Our target is a YraN family protein from Alphaproteobacteria, possibly a single domain of it.

Target sequence: MARWIWWIMGVMHLICHRIYVRHVKTLSLNRMHSSTSYSKGLFAEFLARMYLRMHGCRIIKSRYITGRNTNRAEIDIIARYKDTLIFIEVKRRNNLQCAWDAITPTQAVRLRRAAETYIITHNWRGDARFDAIMVCGWKIHWIKNAI

The site is a largely helical surface, with hydrophobic side chains bordered by basic ones. Against it we have a 76-residue minibinder.

Starting binder: MTFKELYEKYKNDPKFSDRDAVLEILENPDKYLEALKEKNNDPELNKEGFKEYLKEALEEGKADFVIEHLKKALGV

Co-folded model of the target and the binder:
């Protein structure tokens, strides 16, 4: 039996397998980035948490929910930097130059309420502030003291 | 190994997984972190925070997210 035939078939198998693996990996990465609106929100929040960690913040809580019904409020991320507690709203945008208003007055009232509940419940005695993180694709704009 | 070389290995080697790539980065984080600092003009990036990010991604099965993130951040 010709050893050249076996060698050629082996090489073609490796080439086809590598092409398939590359295609599947590329499609998987693209699907994650192009996911539904809900999945894009989870992507943005995960990216924001990682960005905060990479800048020395400790993530205390994600999606802190307090209150019920019409009094329900949620903070996307609670982080700590030294003696400062940071309450963070994550905003996903198609363009970082769109709408500069990171936090609306209505959202600000709800964020303050939820933050006060957290501070009282955990007897926090240090500084506190409210930040926004705008996410556009893989780009982040961190707006400190957004309220 | 540079991130570009690591990414090419990830793309082309069927036995080299996204988890394998992230573990490689976690084993030698400094050179990848320094590349991120330089490329993004972000010298305040924190090594311990970078390692925590990589560890969380591995625990949550998000190693593919890390690879895409670094690909975009490093312009690969």

Every structure and outcome here is computed rather than measured in an assay. Each variant edits the binder and is compared with the running best, initially this starting design.

## Variant 1: F65G

We begin in binder helix 5, where Phe65 nestles among the target's Met32, Phe43, Phe46, Leu47 and Trp138. Replacing it with glycine is predicted to weaken binding. No reliable complex emerges, probably because glycine leaves that hydrophobic patch uncovered and also loosens the helix.

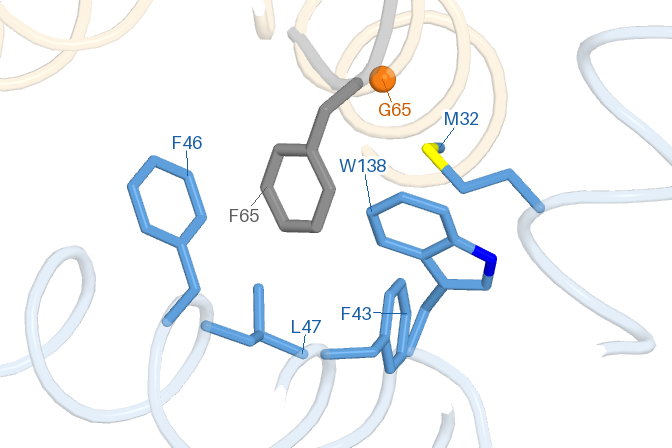
F65G overlaid on the earlier pose near target Met32, Phe43, Phe46, Leu47 and Trp138, with old side chains gray, new ones orange and target residues blue in all close-ups. Each close-up shows one of several predicted models, with close polar atoms joined by dashes; the text follows the consensus of the predictions, so the two can differ.

## Variant 2: E44M + L45I

In a binder loop, Glu44 grazes the target's Met54 and His55, while Leu45 rests against both. Together, these edits are predicted to weaken binding, and the docking becomes uncertain. Isoleucine's branch near the backbone may fit poorly, but we cannot separate the edits here.

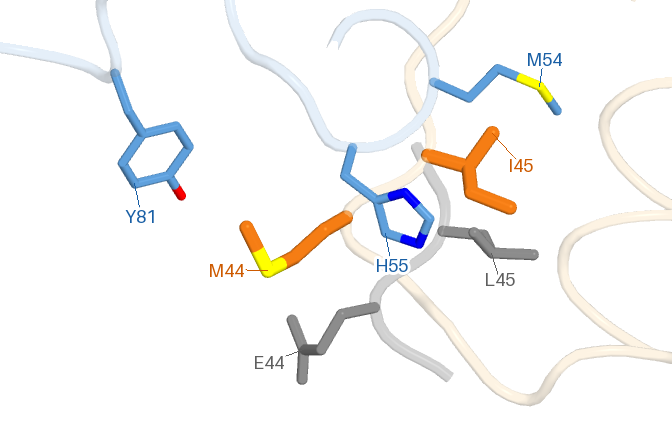
E44M + L45I near target Met54, His55 and Tyr81.

## Variant 3: L45Y

Now Leu45 alone, beside target Met54 and His55, becomes tyrosine. Predicted binding is essentially unchanged. The ring keeps both contacts, though the binder moves and its Asp42 no longer leans on target His55. There seems to be room for a larger side chain.

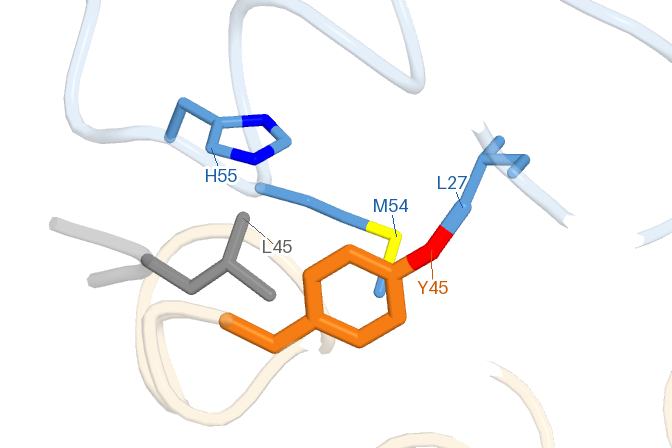
L45Y near target Leu27, Met54 and His55.

## Variant 4: Y53F

Tyr53, in binder helix 4, lies against target Met50 and Met54. Removing its hydroxyl is predicted to weaken binding, leaving no dependable placement. The hydroxyl had no identified hydrogen bond to the target, so the contacts don't explain this.

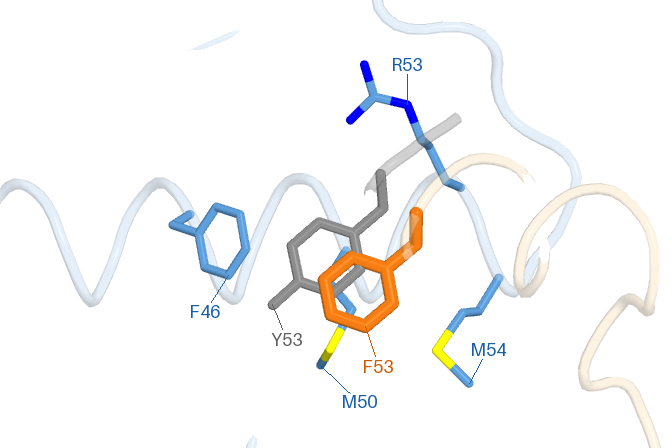
Y53F near target Phe46, Met50, Arg53 and Met54.

## Variant 5: N12D + L36F

Asn12, in binder helix 1, hydrogen-bonds to target Arg18 and Arg22, while Leu36, in helix 3, brushes target Met54. The pair of edits is predicted to weaken binding. Without a trustworthy complex, we cannot tell whether the new charge or the added bulk matters.

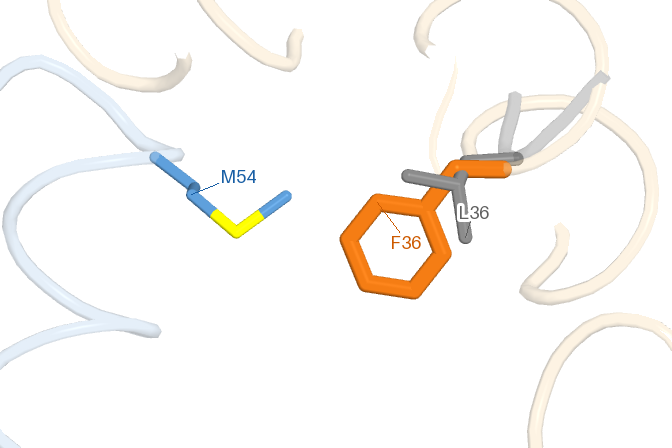
L36F overlaid on the earlier pose near target Met54.

## Variant 6: P29A

Pro29 sits in binder helix 3, with no consistent target contact. Alanine here is predicted to strengthen binding, so this becomes the running best.

Ala29 makes no lasting contact either. The binder resettles, losing Tyr10's contacts with target Lys25 and Asp42's hydrogen bond to target His55. Those losses don't explain a gain, which may come from a change in the helix itself.

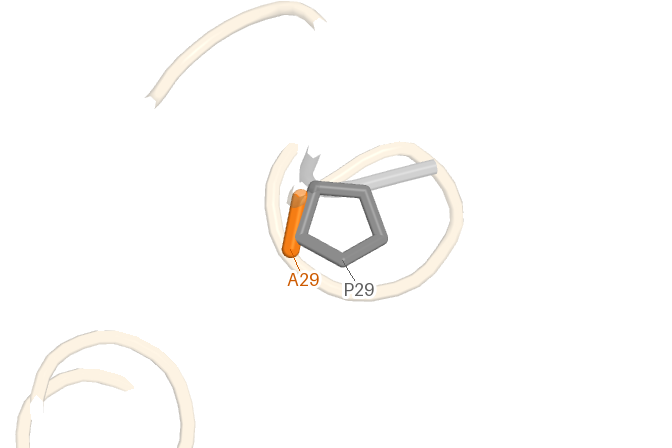
P29A, with the old binder overlaid on the new pose and no target residue close enough to draw.

## Variant 7: E44M

With Ala29 in place, we revisit Glu44, which skims target Met54. Methionine leaves predicted binding about level and is not kept. It remains peripheral, although the binder adjusts: Asp42 bonds to target His55, His69 meets target Met50, and Lys72 meets target Trp138. This hints that L45I was the trouble in variant 2, though the background differs.

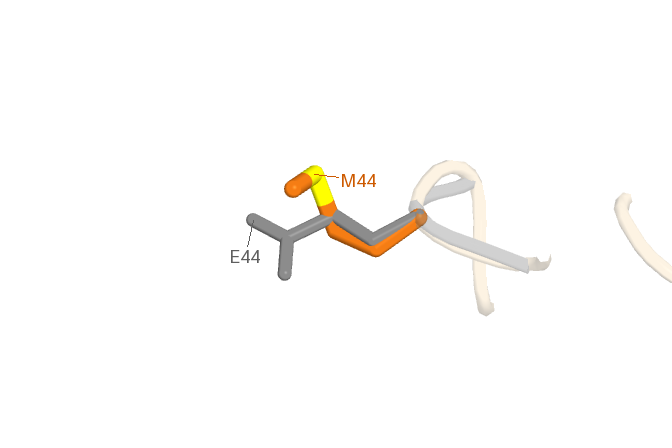
E44M, with the old binder overlaid on the new pose and no target residue within drawing range.

## Variant 8: H69I + A73V

In helix 5 of the running best, His69 just reaches target Ile15, and Ala73 has no regular partner. This combination is predicted to weaken binding sharply, with no credible docking. Both new residues branch close to the backbone, which might strain or crowd the helix.

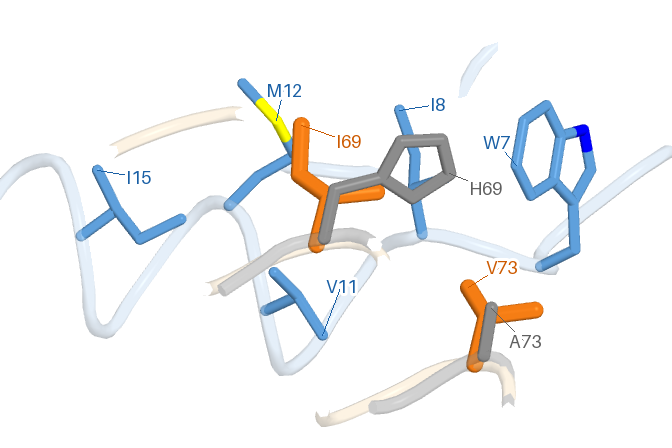
H69I + A73V overlaid on the earlier pose near target Trp7, Ile8, Val11, Met12 and Ile15.

## Variant 9: D18E + K72R

Neither Asp18, in binder helix 2, nor Lys72, in helix 5, holds a stable target contact in the running best. These charge-preserving edits are predicted to strengthen binding greatly, and both are carried forward with P29A.

Glu18 stays out of the interface, while Arg72 lies against target Trp138. As the binder repositions, Asp42 regains its hydrogen bond to target His55 and His69 meets target Met50. Arginine's flat, charged tip suits an aromatic ring, a plausible contribution, but neither edit is tested alone.

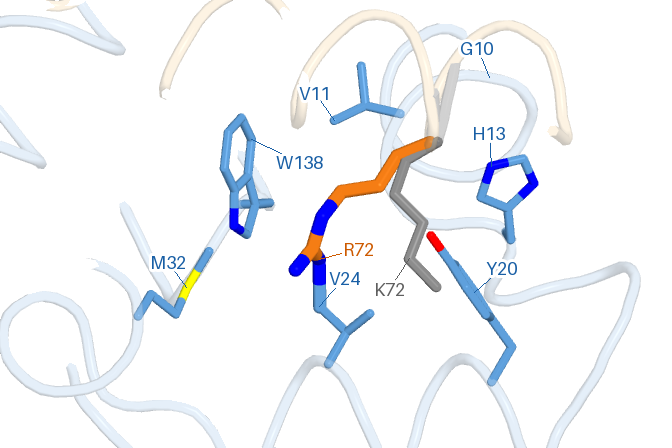
K72R, with the old binder overlaid on the new pose, near target residues including Met32 and Trp138.

## Variant 10: Y53L + E56K

In binder helix 4, Tyr53 now covers target Phe46 and Met50. Glu56 touches target Phe46 and forms salt bridges with target Arg49 and Arg53. Changing both is predicted to weaken binding severely, and no convincing complex forms. Lysine would face like charges and leucine offers less surface, so either could contribute.

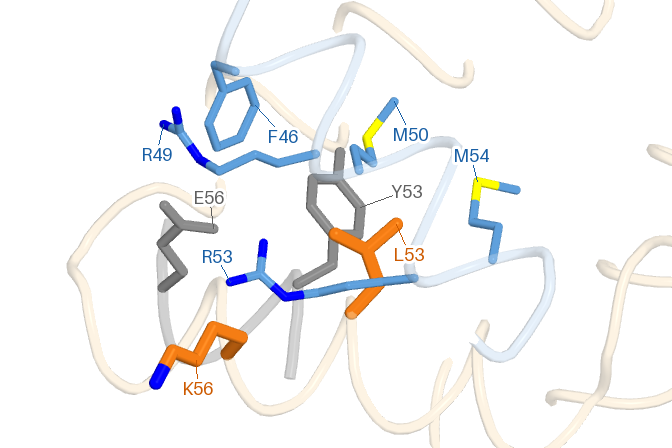
Y53L + E56K near target Phe46, Arg49, Met50, Arg53 and Met54.

## Variant 11: L33M + L45E

Leu33, in binder helix 3, grazes target Met54, and loop residue Leu45 sits against target Met54 and His55. The variant is predicted to weaken binding. Met33 makes fuller contact with target Met54, but Glu45 disengages, and the binder moves, losing the hydrogen bonds from its Asp42 and Asn46. A charge probably suits position 45 less well than leucine or tyrosine.

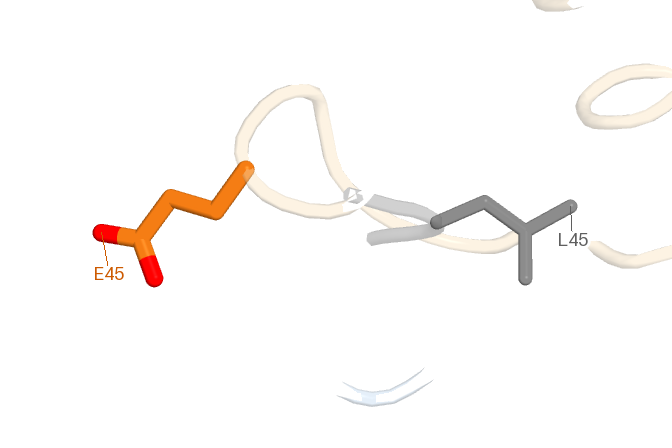
L45E, with the old binder overlaid on the new pose and no target residue near enough to show.

## Variant 12: D42W

Asp42, in the same binder loop, hydrogen-bonds to target His55. Tryptophan is predicted to weaken binding substantially. The binder is displaced, and the ring only brushes target Tyr51, apparently a poor exchange for a compact polar contact.

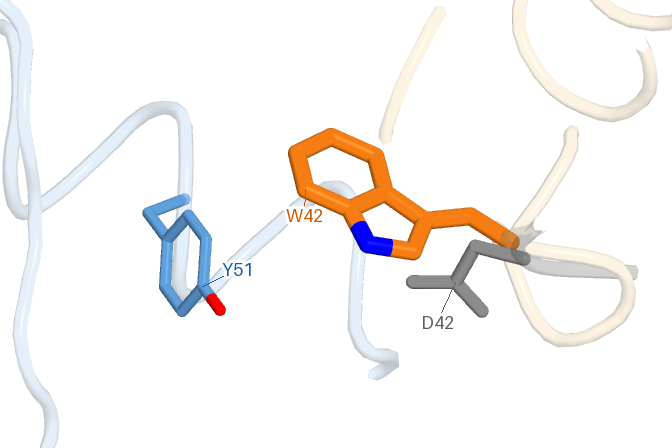
D42W, with the old binder overlaid on the new pose, near target Tyr51.

## Variant 13: F50Y + E52S

In binder helix 4, Phe50 presses on target Met54, and Glu52 lightly touches target Arg53. These edits are predicted to weaken binding. Yet in the altered pose Tyr50 keeps its contact, while Ser52 hydrogen-bonds to target Arg53 and binder Glu56 lies against that arginine. Perhaps a more polar ring or the lost negative charge outweighs these additions.

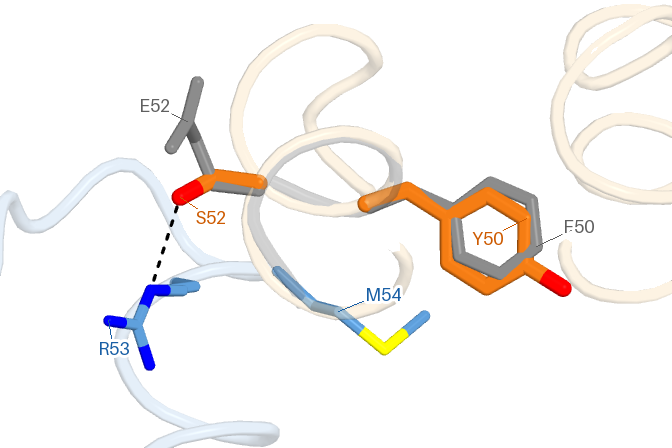
F50Y + E52S, with the old binder overlaid on the new pose, near target Arg53 and Met54.

## Variant 14: F65Y

We return to Phe65, now against target Phe43, Phe46, Leu47 and Trp138. Adding a hydroxyl makes little difference to predicted binding, and the running best stands. Tyr65 keeps both phenylalanines and trades Leu47 and Trp138 for target Met32. Binder Ala57 reaches target Phe46, while binder Lys62 nears the like-charged target Arg49. Recalling glycine, we can infer that the ring is what matters.

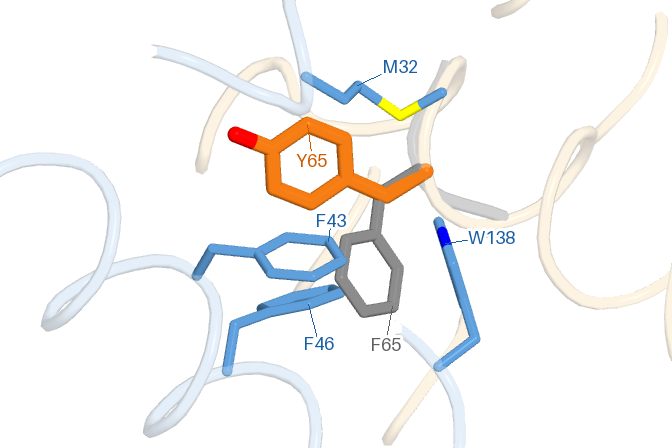
F65Y, with the old binder overlaid on the new pose, near target Met32, Phe43, Phe46 and Trp138.

## Variant 15: L33G + E52Y

Binder Leu33 and Glu52 make only glancing contacts, with target Met54 and Arg53 respectively. Replacing both is predicted to weaken binding markedly, and the placement becomes unreliable. Glycine may destabilize helix 3, while tyrosine removes a negative charge near an arginine.

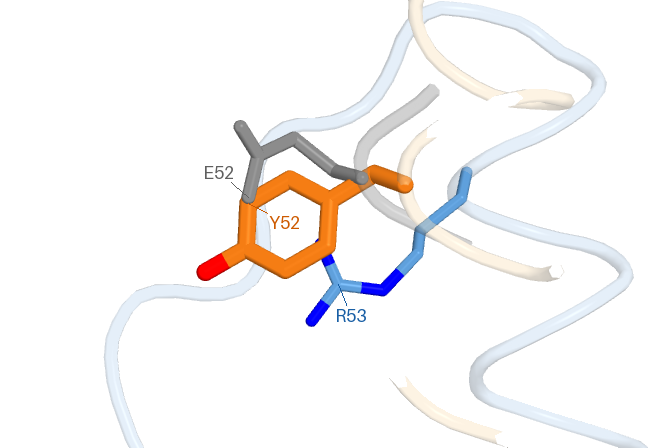
E52Y near target Arg53.

## Variant 16: A73R

Ala73, in binder helix 5, has no persistent target contact. Arginine here is predicted to weaken binding. It only skims target Tyr51 and Met54 as the binder shifts. With variant 8, this suggests the position prefers something small.

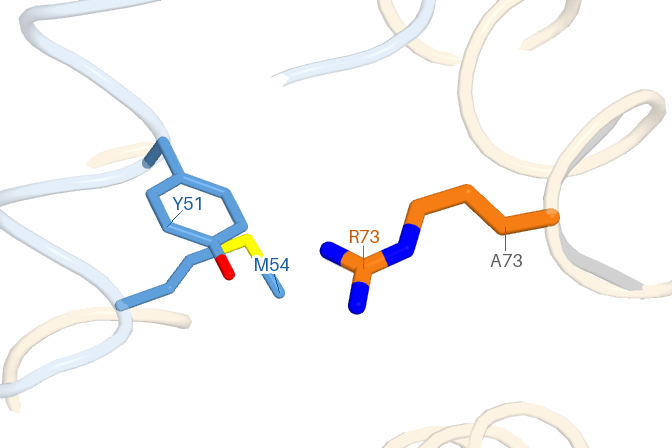
A73R, with the old binder overlaid on the new pose, near target Tyr51 and Met54.

## Variant 17: N46Y

The binder's loop residue Asn46 makes a backbone-to-backbone hydrogen bond with target Met54 and touches target Gly56. Tyrosine is predicted to weaken binding considerably. Both contacts survive a change in pose, so they don't explain the result. Asparagine may better support the loop's shape.

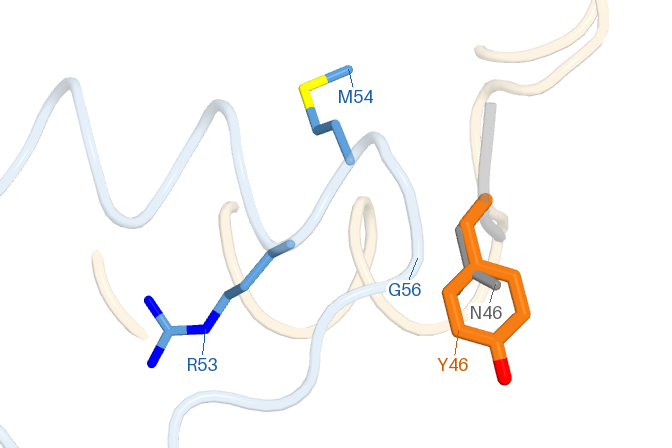
N46Y, with the old binder overlaid on the new pose, near target Arg53, Met54 and Gly56.

## Variant 18: F50H + F65Y

Here we change binder Phe50, against target Met54, along with Phe65, in the hydrophobic patch. The combination is predicted to weaken binding by a wide margin. His50 still meets target Met54, but Tyr65 retains only target Phe43 and Phe46, and binder Glu56 slips off Phe46. Since F65Y alone was neutral, the likely cause is the polar histidine, by itself or in combination.

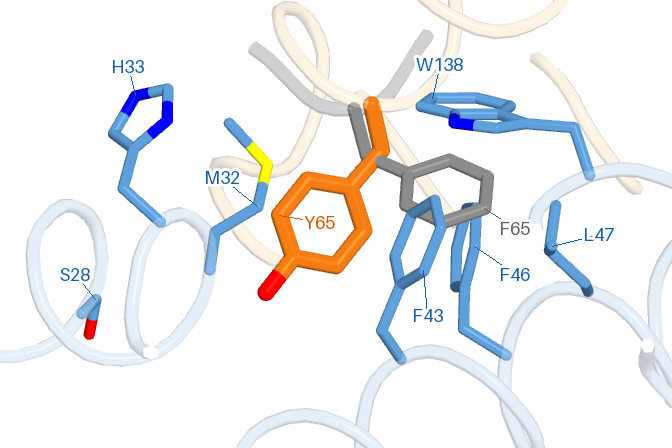
F65Y near target residues including Met32, Phe43, Phe46, Leu47 and Trp138.

## Variant 19: K62S

Lys62, in binder helix 5, lies along target Phe46. Shortening it to serine is predicted to weaken binding strongly. The contact disappears and the binder moves, suggesting that lysine's long hydrocarbon stem helps cover the ring.

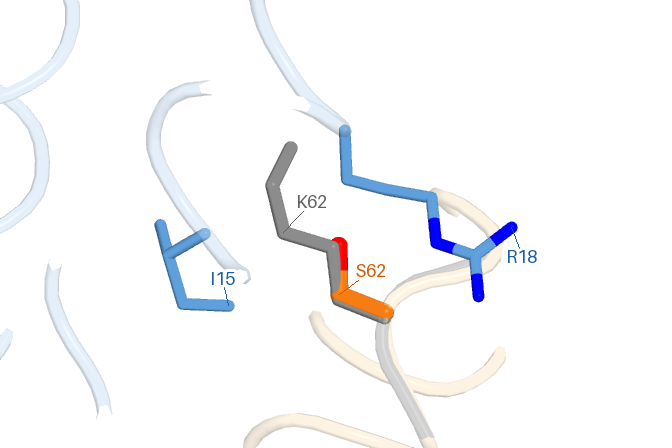
K62S, with the old binder overlaid on the new pose, near target Ile15 and Arg18.

## What the target wants

The overall best is variant 9, carrying D18E + P29A + K72R. It is predicted to bind far more strongly than the start, with a confidently modelled interface.

Final binder: MTFKELYEKYKNDPKFSERDAVLEILENADKYLEALKEKNNDPELNKEGFKEYLKEALEEGKADFVIEHLKRALGV

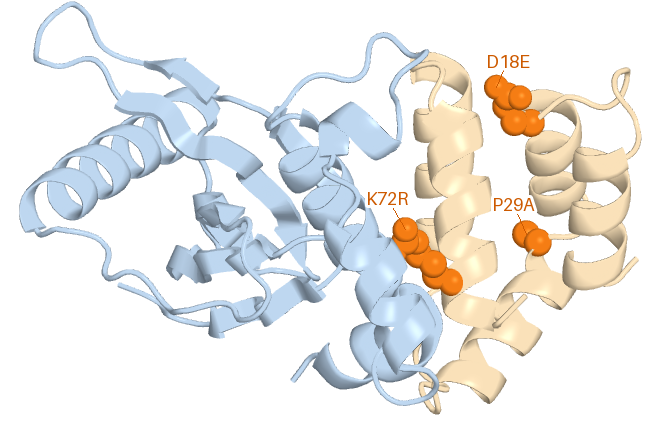
The final complex, target pale blue and binder pale orange, with side chains that differ from the start as orange spheres.

The predictions favor covering the target's Phe43, Phe46, Leu47 and Met50 with an aromatic ring at binder position 65, tyrosine at 53 and a long side chain at 62. Binder Glu68, His69 and Arg72 gather around target Trp138, and Glu56 complements target Arg49 and Arg53.

Around target Met54 and His55, they favor binder Phe50, leucine or tyrosine at 45, and the compact polar Asp42 and Asn46. Away from the interface, Ala29 helps, and Glu18 accompanies Arg72 in the largest gain.

They argue against stripping side chains from binder positions 62 and 65, or adding bulk at 42, 46 and 73. More tentatively, since the evidence comes from paired edits, avoid a charge at 45, a polar ring at 50 and a positive residue at 56 facing the target's arginines.